Nanobody variants against a bacterial helix-turn-helix protein

The target was a bacterial DNA-binding helix-turn-helix protein, possibly one domain of a longer chain. The site ran along one helix and the loop after it, with contributions from nearby helices.

Target sequence: MNEQLKNEEFRKEWEENQPEMDIIRAMADARISQNLTQKELAERTGINQADISKLENGTRNPSLKLLKRLADGMGMDLKLVFTPKEPQNLKLAK

Starting nanobody (VHH), 121 residues: QVQLQESGGGLVQAGGSLRLSCTYSGQSFRYNLMGWFRQAPGKERETVATISLFLGITQYADAVKGRFTISRDNAKDTVYLEMNSLKPEDTAVYYCASRDPRGDTGGPWNWGQGTQVTVSS

Folding the sequences together gives this model.
């Protein structure tokens, strides 16, 4: 396989799997799960619908303050979880 | 280019069970909103159950709560509807559908061709 194409595919997958994309996908799923359009969520939160659209399209990184307002407008709690990376080299642990 | 293929429909006696399957072909299966809908003769198509695949959140119509279960297998890009305690009023053509949950329209729903479920008394 062409090495340059393989490197480009890896970079695209890496970018798509970043935590900020997961946040965007989770917000869209959460909004849909509450039977809300972007317009209805905008009305509940006072956030501009265009800003909600930009968030869901990935053209804007959400601030924590914005995420909290969106979660409140959906009637949901926002929780952050840090998961340790699995590998620890036991030779280096001590 | 999304394609949906349903299977598992058929004739079953009241009180019986069926499992419908929907195989998804396309990009980004695990980021979709997918669901089962049904249309009985002379009635409008109605939502039966949905699953937003990224978070795995399910929703059910009141008429099927406790009897039907929607689930998925991410390795096979497949969504299931397990239907238990079937009643004659569950008789309908069942459709699988998918859409992108992002955006107000999320894009249009993509529909399968449907599978007939007939529940005899």

Residues were numbered sequentially along each chain, without an antibody numbering scheme. All structures and binding outcomes were computed rather than measured. Each variant was made from and compared with the parent, the best design up to that point.

The first variant combined Y31W in CDR1 with L55I in CDR2. Binder Y31 had rested on target R25, while binder L55 lay against target A26, D29 and A30 and made a backbone hydrogen bond to D29. With these mutations, recognition of the target was predicted to deteriorate. The complex could not be modelled reliably, and neither mutation could be singled out.

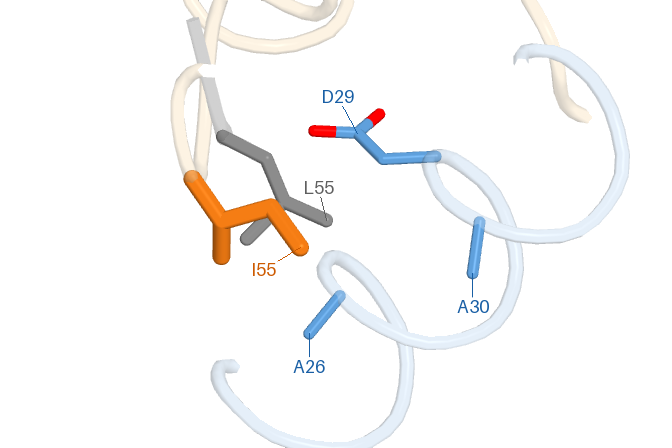
L55I beside target A26, D29 and A30, with the old side chain gray, the new one orange and target residues blue. Only one of the repeated predictions is pictured each time, with dashes for its possible hydrogen bonds; some don't hold up in repeat predictions, and the text doesn't count them.

Y31W, again replacing the tyrosine on target R25, was next paired with T58A, at a CDR2 position without steady target contact. Compared with the parent, this binder showed a loss of predicted affinity. Its placement was uncertain, leaving no contacts to explain the loss.

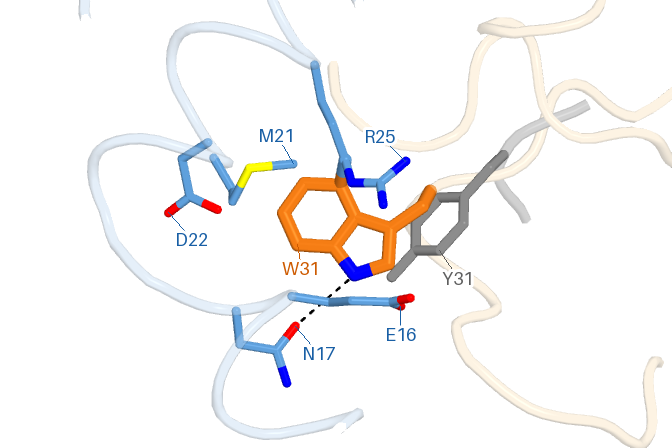
Y31W with target residues including M21, D22 and R25.

T58A was then made singly, trimming the same noncontacting threonine. Taken on its own, it appeared to disfavor binding in the model, and no dependable pose emerged. Any effect was presumably indirect, perhaps on how CDR2 was supported. The preceding loss therefore could not simply be assigned to the tryptophan.

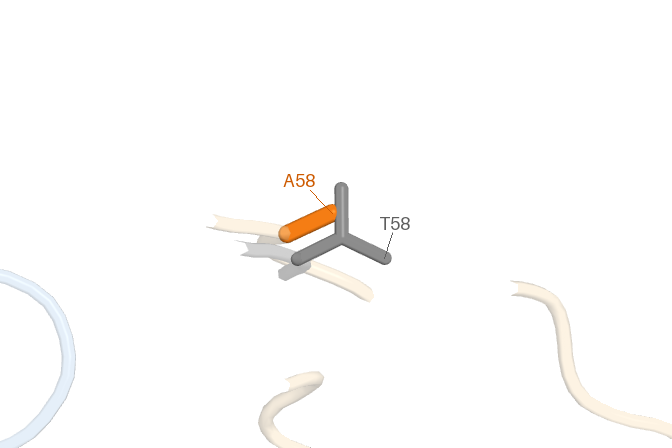
T58A, with no target residue close enough to draw.

Y31L and L55S replaced the ring against target R25 and the leucine over target A26, D29 and A30. Binding dropped sharply, per the model, with no trustworthy pose. Both mutations reduced the hydrophobic surface available to the helix, a plausible cost that could not be divided between them.

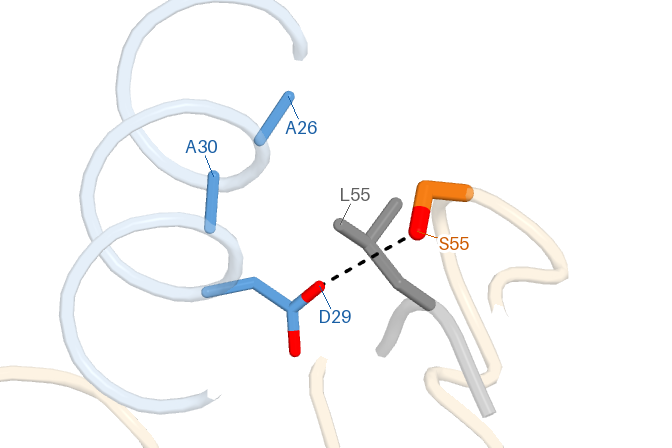
L55S with target A26, D29 and A30.

The next mutation was D104E in CDR3, where the aspartate had touched target T37 and Q38 and hydrogen-bonded to the Q38 backbone. The binder's predicted hold was neither tighter nor looser. Glutamate kept both interactions with Q38 but lost T37, suggesting room for either length of acidic side chain. The aspartate was retained.

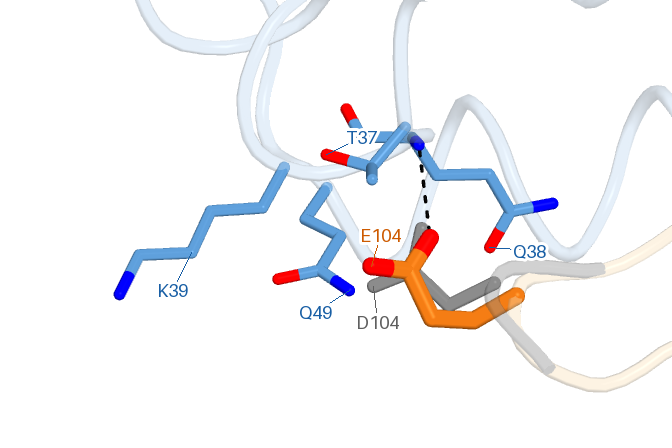
D104E with target T37, Q38, K39 and Q49.

L55Y was combined with G103A in CDR3. Binder L55 had covered target A26, D29 and A30, and the backbone of binder G103 had hydrogen-bonded to target R31 and E56. For this variant, predicted binding deteriorated greatly, and the pose was unresolved. A large polar ring may have fitted the alanine patch poorly, or the loop may have needed glycine's flexibility.

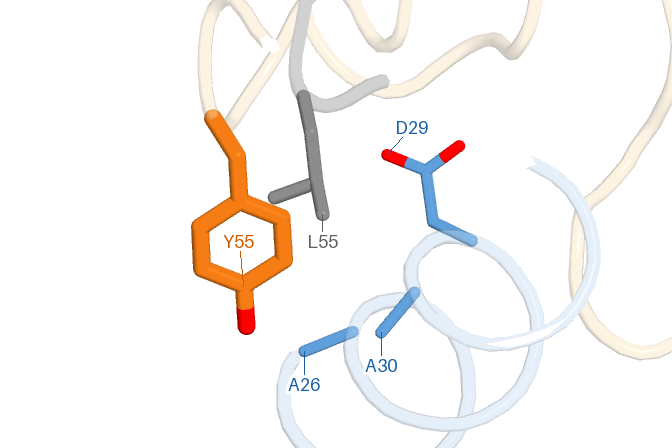
L55Y with target A26, D29 and A30.

Y31W was then paired with P101L in CDR3. Binder Y31 had leaned on target R25, and binder P101 had made a backbone hydrogen bond to target R31. With both mutations, recognition was predicted to improve greatly, and this variant became the parent.

The pose shifted. Binder W31 now lay against target A28 and I32, while binder L101 kept the backbone bond and reached target I32, N35 and T37. Binder L33 gained contact with target N35, and binder S52 exchanged packing against target D29 for a hydrogen bond to it. Binder R102 left target A28 and E56, and binder R30 came near the like-charged target R25. Enclosing target I32 between two hydrophobic side chains probably outweighed those costs. Since Y31W had appeared in two weaker variants, the gain might have depended on the leucine, but neither mutation was tested alone.

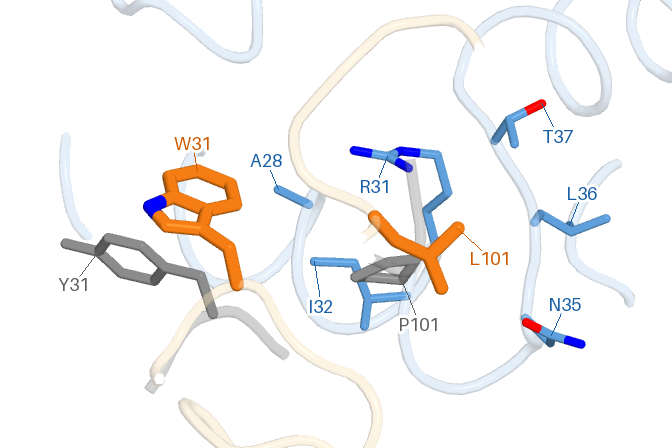
P101L and Y31W with target A28, R31, I32, N35 and T37, the earlier binder superposed on the variant's pose.

L55D replaced a leucine that now contacted target A26 and D29, still with its backbone bond to D29. Relative to the new parent, the binder showed a large loss of predicted affinity and could not be placed with confidence. A carboxylate beside target D29 would be expected to repel it, while also giving up the leucine's nonpolar packing.

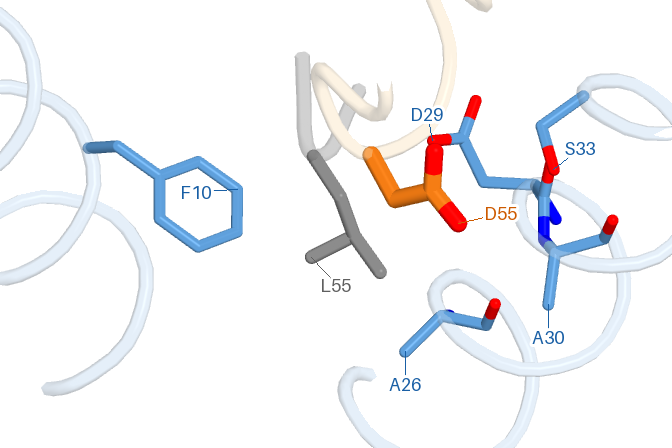
L55D laid onto the parent's pose, near target A26, D29, A30 and S33.

G103Q added a side chain to a glycine that now only grazed target R31 and Q38. By itself, the mutation appeared to disfavor modelled binding strongly, and no reliable pose was found. Such slight contacts did not explain the loss. Together with the earlier variant containing G103A, it suggested that CDR3 needed a backbone shape most accessible to glycine.

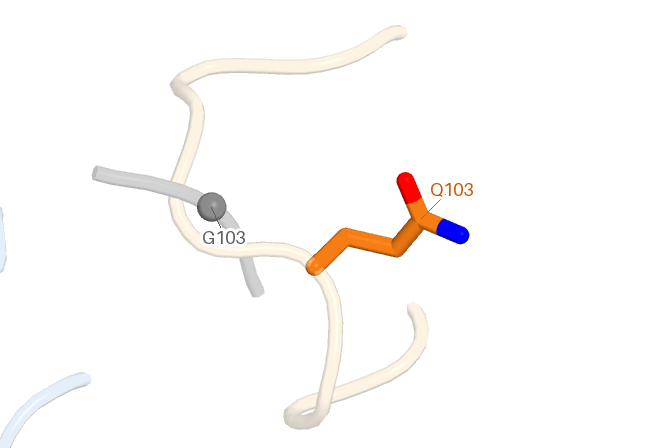
G103Q, with no target residue close enough to draw.

L55F and I57Y put two aromatic rings into CDR2. Binder L55 had touched target A26 and D29, and binder I57 target A30 and S33. Binding fell, per the model. Binder F55 kept the leucine's contacts and backbone bond and added target R25, while binder Y57 added target D29. Binder F54 lost target A26, however, and binder R30 moved away from target R25. The rings may have crowded the loop against the helix; the added contacts brought no net benefit.

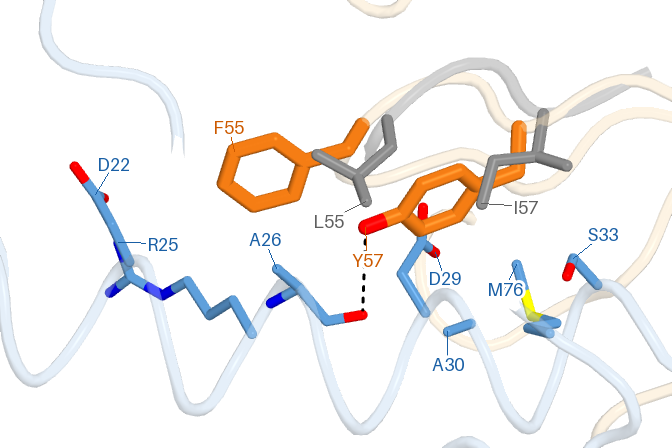
I57Y and L55F with target residues including R25, A26, D29, A30 and S33.

The next mutation was N32T in CDR1, at an asparagine that only brushed target I32. The predicted hold on the target became tighter, and N32T was carried forward. Threonine made equally little contact, but the pose shifted. Binder R30 came to rest against target R25, binder W31 lost target A28, binder F54 lost target A26, and binder L53 lost a backbone bond to target D29. These changes did not account for the gain. The branched threonine may have helped set the shape of CDR1.

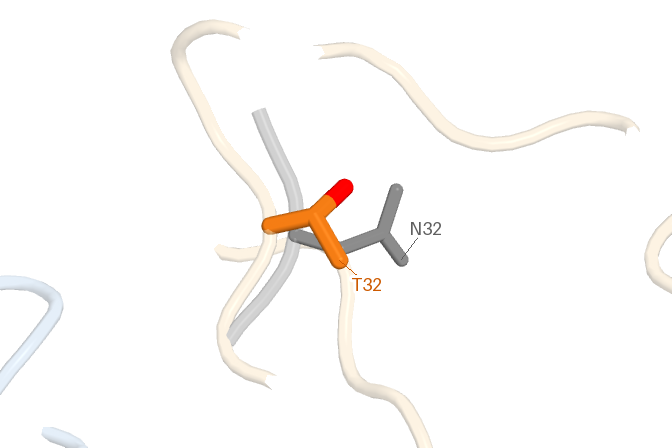
N32T, with the earlier binder superposed on the variant's pose and no target residue close enough to draw.

F29L in CDR1 was combined with S52K in CDR2. Binder F29 had no steady target contact, whereas binder S52 hydrogen-bonded to target D29 and touched target S33. For this variant, binding probably deteriorated greatly, the prediction giving no settled pose. Lysine might seem a good partner for an aspartate, but it was perhaps too long for a space where serine already reached the helix.

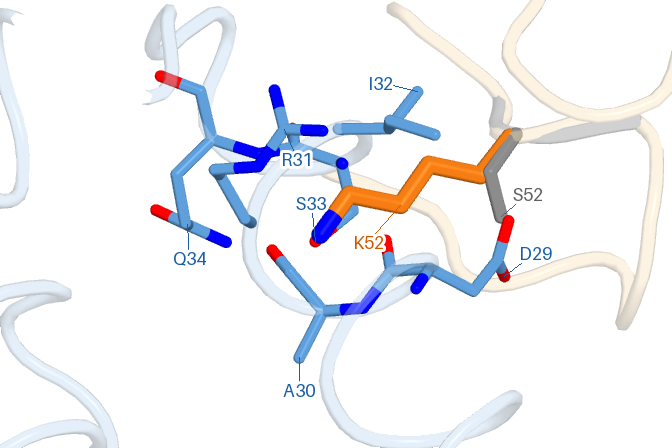
S52K laid onto the parent's pose, near target D29, I32 and S33.

T58A was revisited on this parent, where the threonine still had no lasting target contact. Recognition was predicted to continue essentially unaltered, and the mutation was not kept. Alanine made no steady contact either. The earlier penalty thus seemed to depend on the background, perhaps because the starting interface was more easily unsettled.

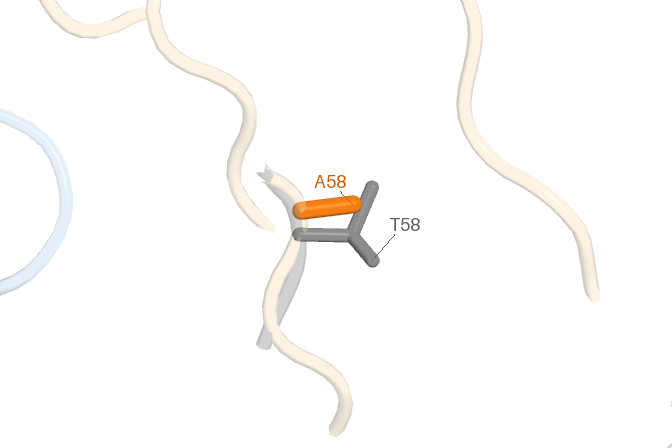
T58A, with no target residue near enough to be shown.

R99L and G106F were made together in CDR3. Binder R99 had hydrogen-bonded to target N35, and binder G106 had lightly touched target T37. Against the parent, this binder showed a large loss of computed affinity, with no credible pose. Leucine could not supply arginine's side-chain hydrogen bond, and phenylalanine may have crowded or distorted the loop. Either could have been responsible.

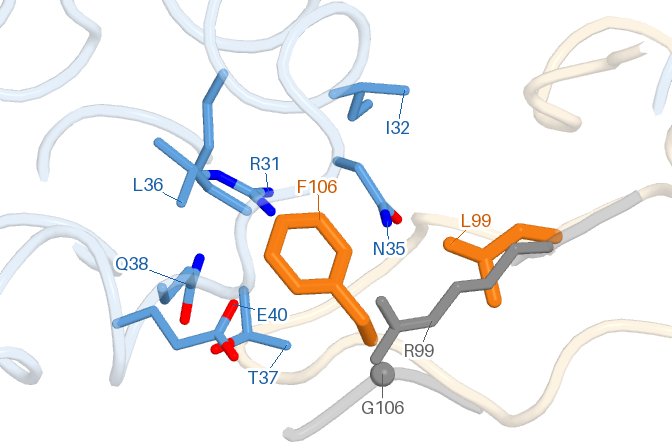
G106F and R99L laid onto the parent's pose, near target residues including N35, T37 and Q38.

F54M replaced a CDR2 ring lying against target R25 and D29. Taken alone, it appeared neutral for predicted binding and was not kept. Methionine retained only R25, while binder R30 left that arginine and hydrogen-bonded to the backbone of target E56. A flexible hydrophobic side chain seemed adequate here, although the rearrangement may have offset a small loss.

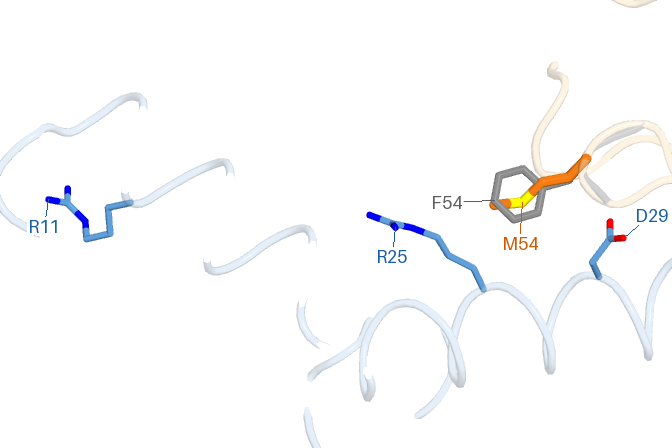
F54M with target R11, R25 and D29.

L33S in CDR1 was paired with R102L in CDR3. Binder L33 had sat against target I32, S33 and N35, while binder R102 had no steady contact. Binding dropped steeply, per the model, and the pose was undetermined. Loss of the leucine's packing was the more direct explanation, but an effect of R102L on the loop was not excluded.

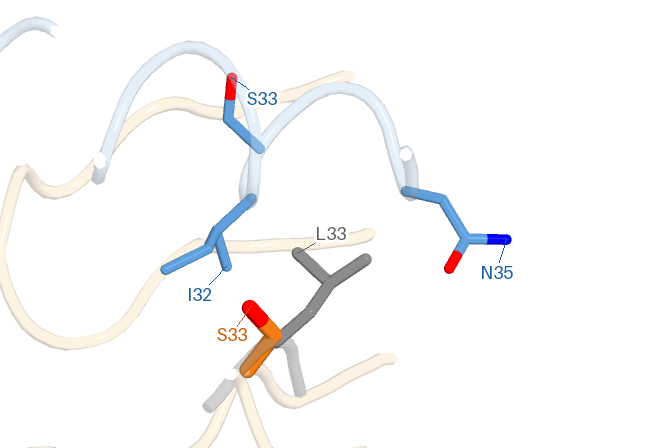
L33S laid onto the parent's pose, beside target I32, S33 and N35.

F29L was then made alone, replacing the phenylalanine that lacked steady target contact. The computed hold stayed about the same, and the parent was retained. Leucine also stayed clear of the target. Binder W31 gained target A28 and E56, and binder R30 traded packing on target R25 for a hydrogen bond to the target E56 backbone, without net benefit. This pointed to S52K as the likely cause of the earlier paired loss.

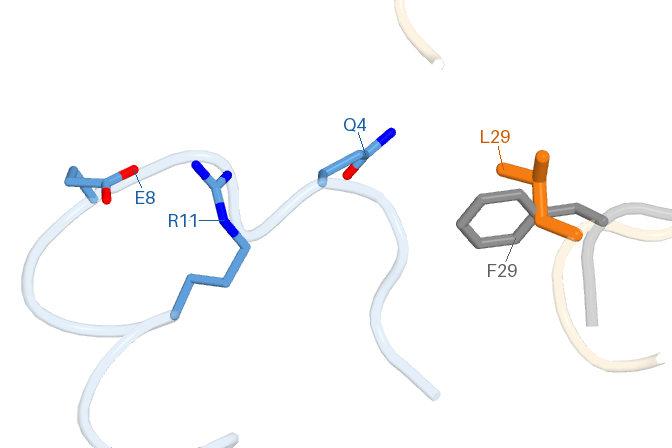
F29L with target Q4, E8 and R11.

F29T was combined with L55I, changing the same noncontacting phenylalanine and the leucine on target A26 and D29. For this variant, predicted binding persisted about unchanged, and neither mutation was kept. Binder T29 made no steady contact, binder I55 preserved the leucine's packing and backbone bond, and binder R30 again bonded to the target E56 backbone. Isoleucine seemed an adequate substitute in this background, although the first variant had contained it and fared worse.

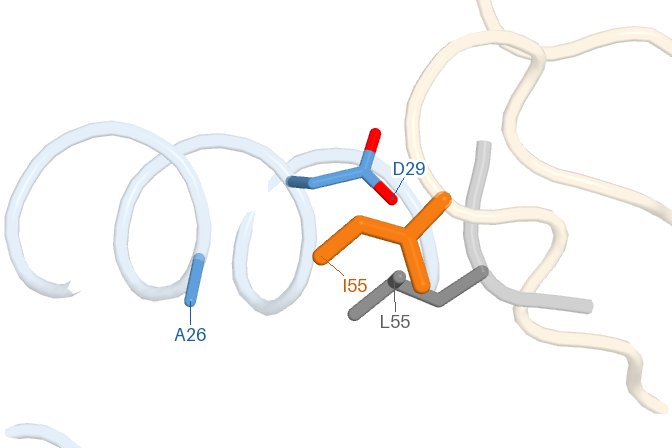
L55I with target A26 and D29.

The best design overall carried Y31W, N32T and P101L. It was predicted to bind far better than the start, with moderate confidence in the modelled interface.

Final sequence: QVQLQESGGGLVQAGGSLRLSCTYSGQSFRWTLMGWFRQAPGKERETVATISLFLGITQYADAVKGRFTISRDNAKDTVYLEMNSLKPEDTAVYYCASRDLRGDTGGPWNWGQGTQVTVSS

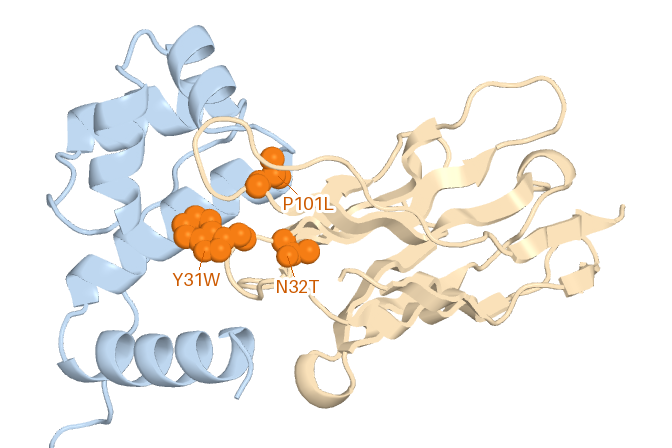
The final complex, with the target pale blue, the binder pale orange and the side chains that differ from the start as orange spheres.

The predictions favored a hydrophobic enclosure of target I32 by binder W31, L33 and L101, with threonine at binder position 32 apparently helping indirectly. Along the helix, they favored a small hydrogen-bonding residue at binder 52 facing target D29, leucine or isoleucine at binder 55 over target A26 and D29, and phenylalanine or methionine at binder 54 against target R25. Binder I57 covered target S33.

At the target loop, the favored design was more polar: binder R99 hydrogen-bonded to target N35, and the backbone of binder D104 bonded to target T37, Q38 and K39. Binder W109 also lay against target N35. Binder positions 29 and 58 tolerated substitution in the final background.

The predictions argued most clearly against an acid at binder 55, glutamine in place of binder G103 and, by inference, lysine at binder 52. With less certainty, because the mutations came in pairs, they also disfavored serine at binder 33 or 55, aromatic rings at 55 and 57, alanine at 103, and replacing binder R99 and G106 with hydrophobic residues.